Researcher: The target is a phage tail assembly protein from Archaeoglobus sp.: MEKKVTINGREFTAREPAGYEVDRFIVEFLDDNMQPIREKIPEANVALIKMVFGLSEEEIKQLPNSVYRKLTEEAGNFIVGMNEDEQKK

The starting nanobody, numbered sequentially: QVKLEESGGGLVQAGGSLRLSCAASGRTDKINAMGWFRQTPGKERELVAAILTFSSYTHYADSVKGRFTISRDNAKSTVYLQMNSLKPEDTAVYYCAASPFWTEWAYWGPGTQVTVSS

Modelled complex:
């Protein structure tokens, strides 16, 4: 499953992660209460963008703050299963 | 905005069972975890069980492992807590809670009383 997202005029493609990738993300970045481990939030955001949008870690670390924040949000929404593309409205 | 409403609480004898339900309404498509907390007077709320909405992962407090089961209805935005082998120590107000993506438990129900008599 793929979905295209446009952020500030640049197109990114979201793909459904492999189940193994999702499991590794859960194990590494969530605590026993299913909440983000605060100290690891930057690494979690990078992992999330890599897993959903396929960008390299090097590119992600150079993204402007506005793009980085929107990609993180869109990646999270993609994983939890939004029904409609918010970008098209 | 997400609204949570619990049901299924009540009085039950020790060794008995209850099933709690939590119906979620509103923007439920952005909820990544749901769970049950409980609180007795004079103590802080404690997590009883949690479930991720996008995977099969669950978590249980040590005190309820093997006795309680959290589950989610695929067709409804409803989460259940099946409570078996109930003990007087399980007496508490049980709260349903929900977590939006990468935030703390932000949404809470009003709570339902569970009383386990000996």

Modeller: All structures and binding outcomes here are computed, not measured.

Researcher: Quick check on the binder's p.Arg27Ile/p.Trp102Tyr: gain, loss or wash?

Modeller: A predicted loss. Arg27 has no steady contact, but Trp102 packs against target Phe25, Leu30, Pro36 and Leu48. Disturbing that patch may be the cost, though the variant cannot be placed reliably.

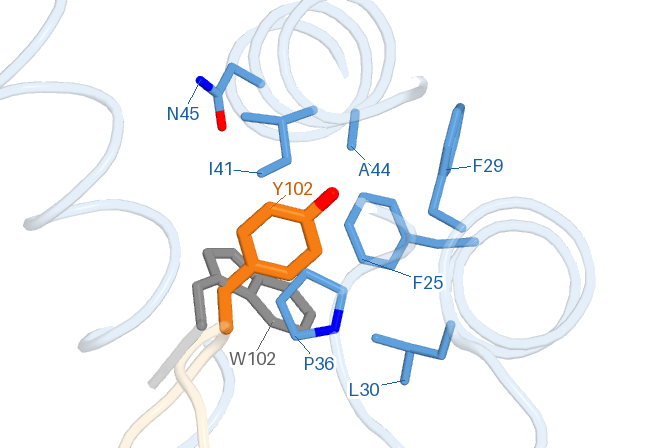
Position 102 in p.Trp102Tyr (old side chain gray, new orange), with target Phe25, Leu30 and Pro36 (blue). In every panel, a dashed line is a polar contact in that particular model; the description keeps to bonds found in a majority of the models.

Researcher: Does p.Ser55Asp/p.Tyr57Arg enhance affinity, reduce it or neither?

Modeller: It reduces predicted affinity, again leaving the pose uncertain. Ser55 grazes target Ile26, while Tyr57 covers target Asp23, Ile26 and Val27. Charges may suit this largely greasy surface poorly.

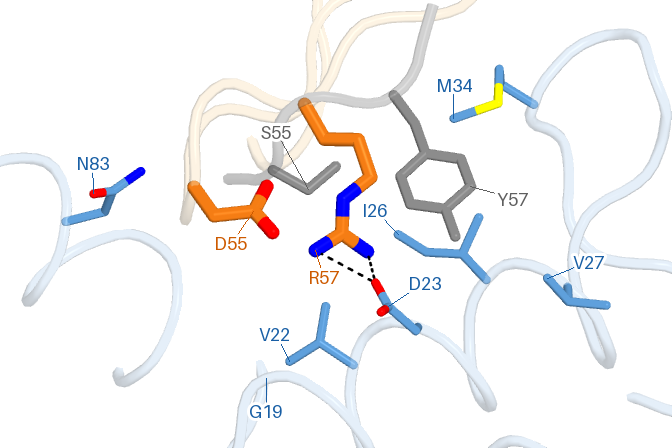
The p.Ser55Asp/p.Tyr57Arg sites with target Asp23, Ile26 and Val27.

Researcher: True or false: p.Asp29Glu/p.Asn32Ala weakens binding.

Modeller: False, predicted binding strengthens, making this the parent, the design to build on. Both positions only brush the target near Val80, before and after. The benefit may be indirect: in CDR3, Phe101 gains target Phe25 and Val80, and Trp102 gains target Ala44.

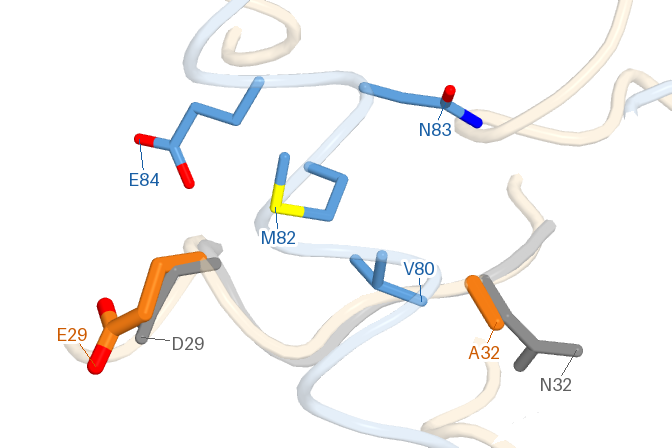
The p.Asp29Glu/p.Asn32Ala sites with target Val80 and Glu84.

Researcher: Is p.Glu29Phe/p.Trp105Tyr harmful or helpful?

Modeller: Neither, the predictions suggest, so the parent stays. Phe29 settles against target Glu84, and Tyr105 keeps tryptophan's contacts with target Asn33 and Gln35, minus a backbone hydrogen bond. Lost contacts at binder Lys30 and His59 may offset any gain.

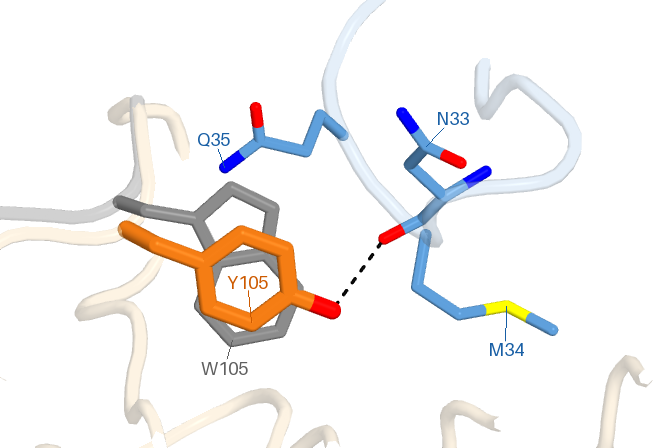
The p.Trp105Tyr site with target Asn33 and Gln35.

Researcher: After p.Ser55Val/p.Ser99Phe, is binding tighter or looser?

Modeller: Looser, as modelled. Val55 and Phe99 press on target Ile26 and Gln35, which the serines only skim. But binder Leu52 loses target Leu30 and Trp105 stops packing on target Gln35, so the bulk may displace neighbours.

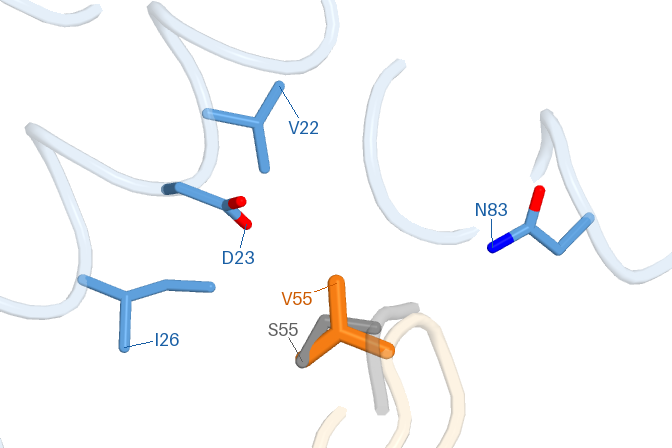
The p.Ser55Val site with target Ile26 and Asn83.

Researcher: Does p.Thr53Asn/p.Thr103Asn outperform the parent?

Modeller: No, it is predicted to underperform. Both positions stay marginal, 53 near target Val80 and 103 near target Gln35, so contacts offer little explanation.

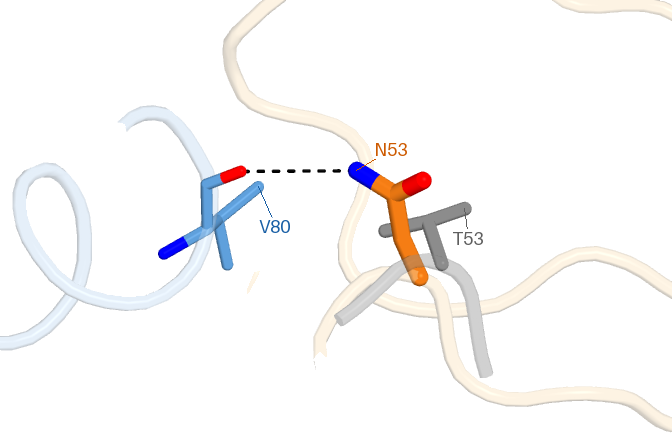
The p.Thr53Asn site with target Val80.

Researcher: Gain, loss or wash for p.Ser55Ala/p.Thr103Lys?

Modeller: A computed wash, so neither is kept. Like their predecessors, Ala55 and Lys103 hardly reach target Ile26 and Gln35, which may explain the tolerance.

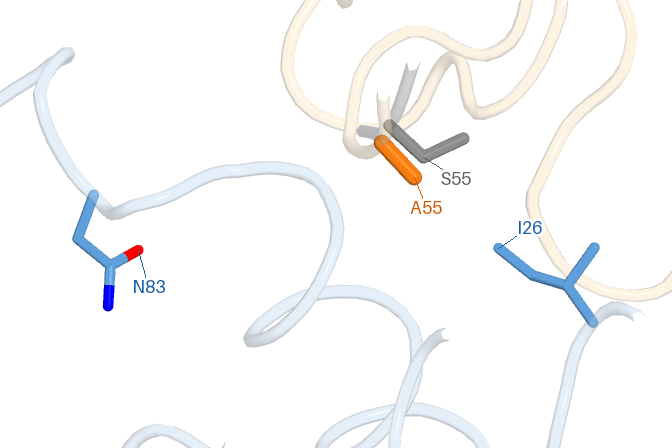
The p.Ser55Ala site with target Ile26 and Asn83.

Researcher: How would you classify p.Trp102Met/p.Glu104Tyr?

Modeller: As affinity-enhancing in the predictions, and both carry forward. Met102 keeps target Phe25 and Pro36 but sheds tryptophan's other contacts, including a hydrogen bond to target Asn45. Tyr104 packs on target Gln35 and Pro36 and hydrogen-bonds to the latter's backbone, where glutamate was peripheral. Either mutation could be responsible.

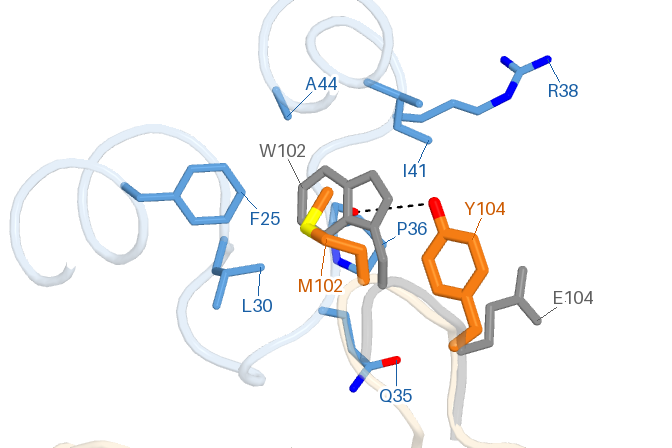
The p.Trp102Met/p.Glu104Tyr sites with target Phe25, Gln35 and Pro36.

Researcher: True or false: p.Leu52Ile/p.Phe54Leu makes a weaker binder.

Modeller: True, far weaker by prediction, with no dependable pose. In the parent's CDR2, Leu52 lies against target Ile26, Leu30 and Met34, and Phe54 against target Val22, Ile26, Ile79, Val80 and Asn83. The replacements remain hydrophobic, so shape probably matters.

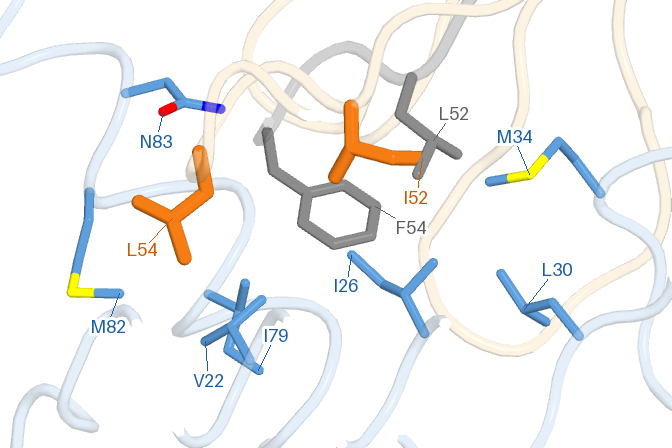
The p.Leu52Ile/p.Phe54Leu sites with target Val22, Ile26, Met34 and Ile79.

Researcher: Does p.Ser99Arg/p.Phe101Met help or harm?

Modeller: It is predicted to help, giving a new parent. Where serine grazes target Gln35, Arg99 hydrogen-bonds to the backbone of target Met34 and packs on Pro36, plausibly thanks to its reach. Met101 keeps the ring's contacts with target Phe25, Leu48, Gly76 and Ile79, dropping Val80. Binder Thr28 also gains a hydrogen bond to target Glu84.

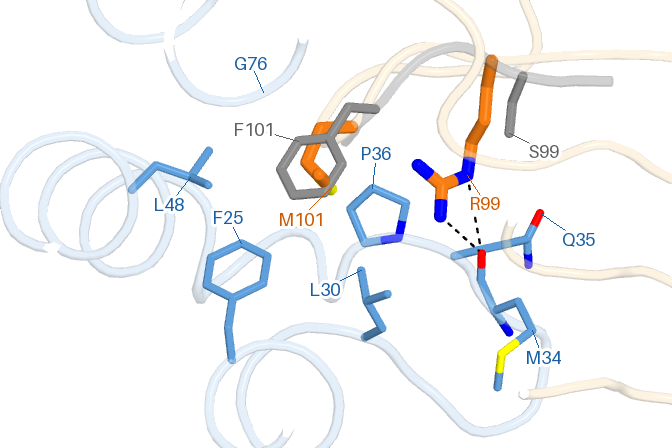
The p.Ser99Arg/p.Phe101Met sites with target Phe25, Met34, Pro36 and Leu48.

Researcher: With p.Thr28His/p.Glu29Val, does it hold on more or less tightly?

Modeller: Less tightly, in the model. Thr28's bond to target Glu84 and Glu29's packing on target Asn77 both vanish. Binder Lys30 forms a salt bridge with that glutamate, apparently without compensating.

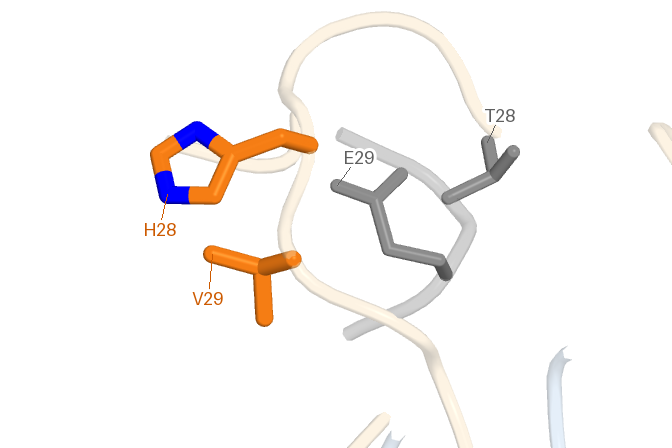
The p.Thr28His/p.Glu29Val sites, with the old binder laid onto the new pose and no target residue close enough to draw.

Researcher: Is it fair to say p.Tyr57Arg/p.Met101Phe beats the parent?

Modeller: No, its predicted binding is weaker. Phe101 regains target Val80, but Arg57 only skims target Ile26 and Met34, where tyrosine packs. Arg57 has now featured in two losses, though never alone.

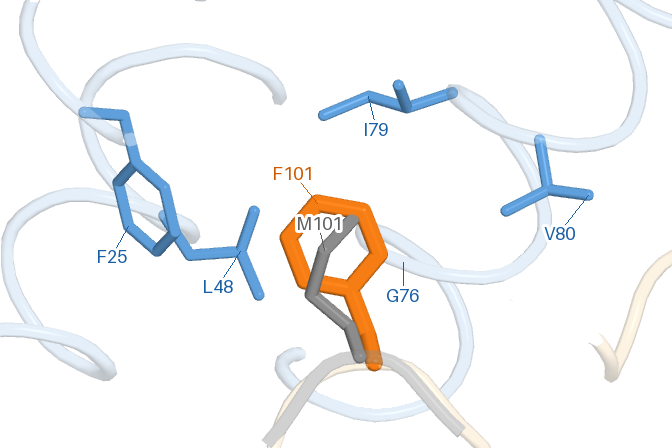
The p.Met101Phe site with target Phe25, Leu48, Ile79 and Val80.

Researcher: And p.Tyr104Glu/p.Trp105Tyr: gain, loss or wash?

Modeller: A predicted gain, and it becomes the parent. Tyr104 has by now lost steady contact, and the restored glutamate makes none. Tyr105 packs on target Gln35 without tryptophan's hydrogen bond. These contacts don't explain the improvement.

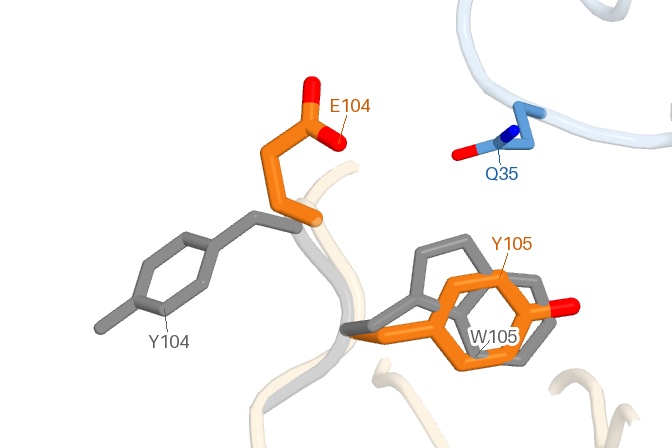
The p.Tyr104Glu/p.Trp105Tyr sites with target Gln35.

Researcher: Is p.Thr28His/p.Lys30Arg enhancing, reducing or neutral?

Modeller: It reduces computed affinity. His28 again loses the bond to target Glu84, and Arg30 rests on target Asn77 instead of making lysine's salt bridge with target Glu73. Keeping the charge does not preserve the pairing.

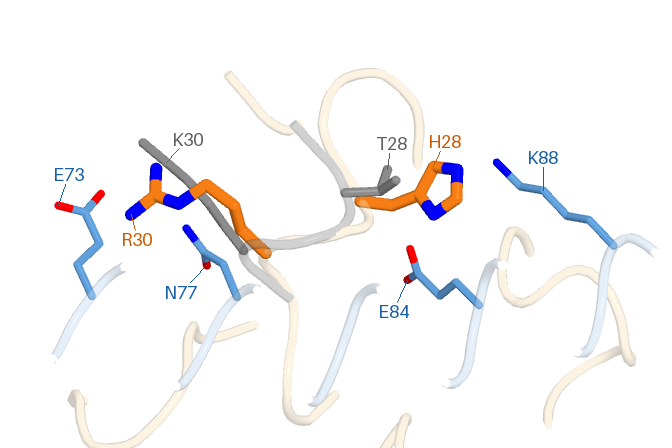
The p.Thr28His/p.Lys30Arg sites with target Glu73, Asn77 and Glu84.

Researcher: True or false: p.Ile31Trp/p.Ala32Gly loosens binding.

Modeller: True, and the predicted drop is large. Old and new residues alike only graze target Val80, yet binder Thr28, Glu29 and Phe54 lose target Glu84, Asn77 and Asn83, respectively. A bulky ring beside a flexible glycine may reshape CDR1.

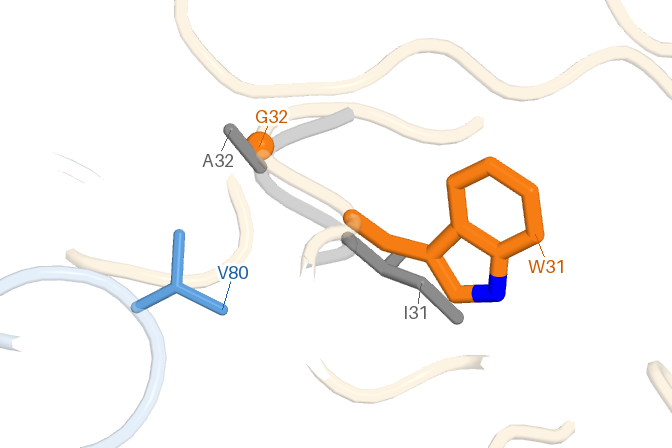
The p.Ile31Trp/p.Ala32Gly sites with target Val80.

Researcher: Harmful or helpful: p.Leu52Val/p.Tyr105Phe?

Modeller: Neither, by prediction, and the parent stands. The shorter Val52 keeps target Met34 but gives up Ile26 and Leu30. Phe105 still packs on target Gln35, so tyrosine's hydroxyl looks dispensable.

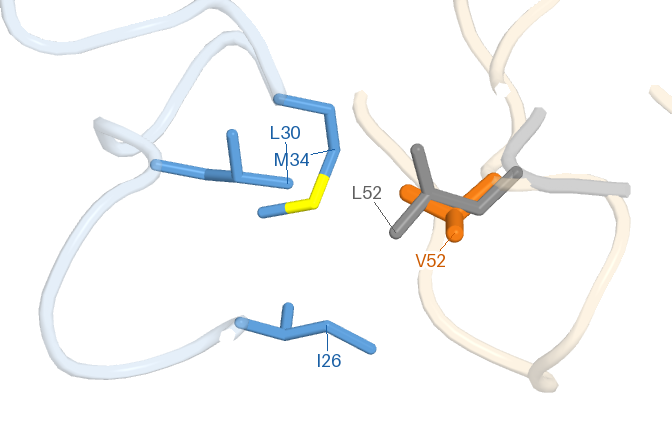
The p.Leu52Val site with target Ile26, Leu30 and Met34.

Researcher: Does p.Lys30Gly/p.Tyr57Ser tighten or loosen the grip?

Modeller: It is expected to loosen it. Gly30 cannot form the salt bridge to target Glu73, and Ser57 keeps target Met34 but loses Ile26. Either loss could matter.

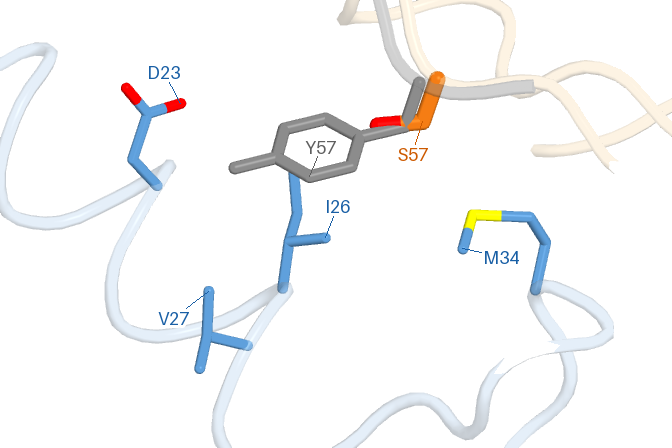
The p.Tyr57Ser site with target Ile26 and Met34.

Researcher: Does p.Phe54Tyr/p.Met101Tyr surpass the parent?

Modeller: No, predicted binding falls far short. Tyr54 loses target Val80 and Asn83, and Tyr101 loses target Ile79. Both sites are largely nonpolar, so burying hydroxyls there may be costly.

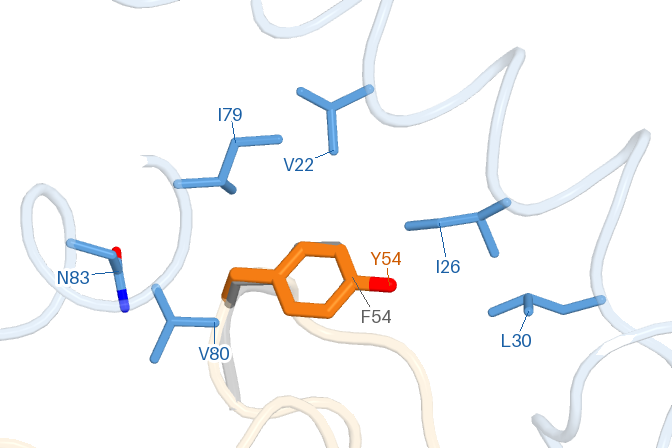
The p.Phe54Tyr site with target Val22, Ile26, Ile79 and Val80.

Researcher: Quick check on p.Leu52Phe/p.Phe54Val: gain, loss or wash?

Modeller: A large predicted loss. Phe52 keeps leucine's partners, but Val54 retains only target Ile79 and Val80, abandoning Val22, Ile26 and Asn83. Position 54 is the likelier culprit, since every variant replacing its phenylalanine fares far worse, though each has a second mutation.

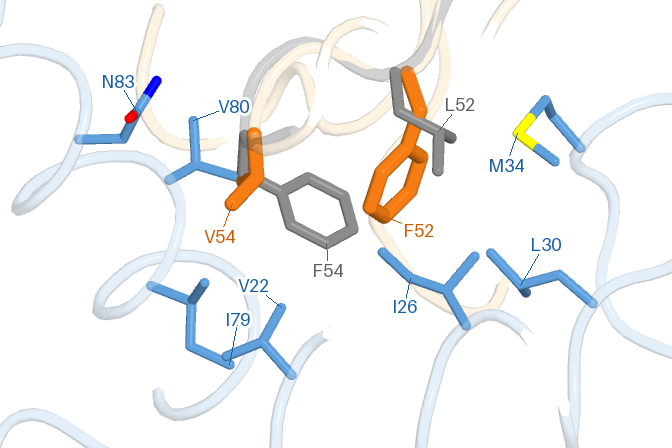
The p.Leu52Phe/p.Phe54Val sites with target Val22, Ile26, Ile79 and Val80.

Researcher: Which design is best overall?

Modeller: The parent from the p.Tyr104Glu/p.Trp105Tyr step. It has a confidently modelled interface and is predicted to bind far better than the start. Its net changes are p.Asp29Glu/p.Asn32Ala/p.Ser99Arg/p.Phe101Met/p.Trp102Met/p.Trp105Tyr.

Its sequence: QVKLEESGGGLVQAGGSLRLSCAASGRTEKIAAMGWFRQTPGKERELVAAILTFSSYTHYADSVKGRFTISRDNAKSTVYLQMNSLKPEDTAVYYCAARPMMTEYAYWGPGTQVTVSS

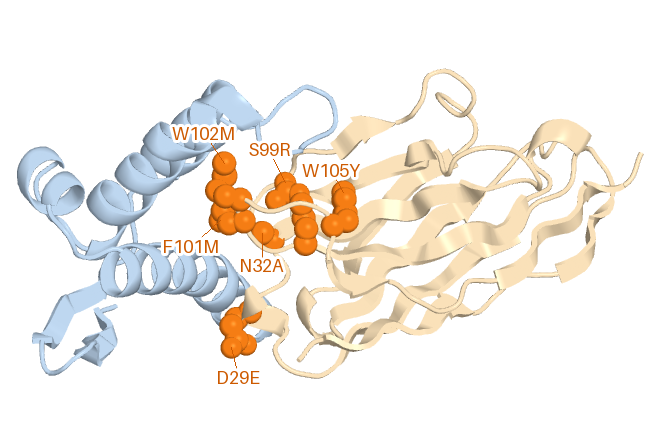
The final complex, target pale blue and binder pale orange, with side chains that differ from the start as orange spheres.

Researcher: What does this target want from a binder?

Modeller: The predictions favor a hydrophobic centre. On the binder, that means phenylalanine at 54 against target Val22, Ile26, Ile79 and Val80, an aliphatic residue at 52 and tyrosine at 57 by target Met34, and flexible methionines at 101 and 102 around target Phe25.

At the rim, they favor binder Thr28 and Lys30 pairing with target Glu84 and Glu73, Arg99 reaching the backbone of target Met34, and an aromatic ring at 105 on target Gln35.

They disfavor replacing binder Phe54, putting arginine or serine at 57, breaking CDR1's polar contacts, and combining bulk at 31 with glycine at 32. Because the mutations come in pairs, each single-position preference remains an inference.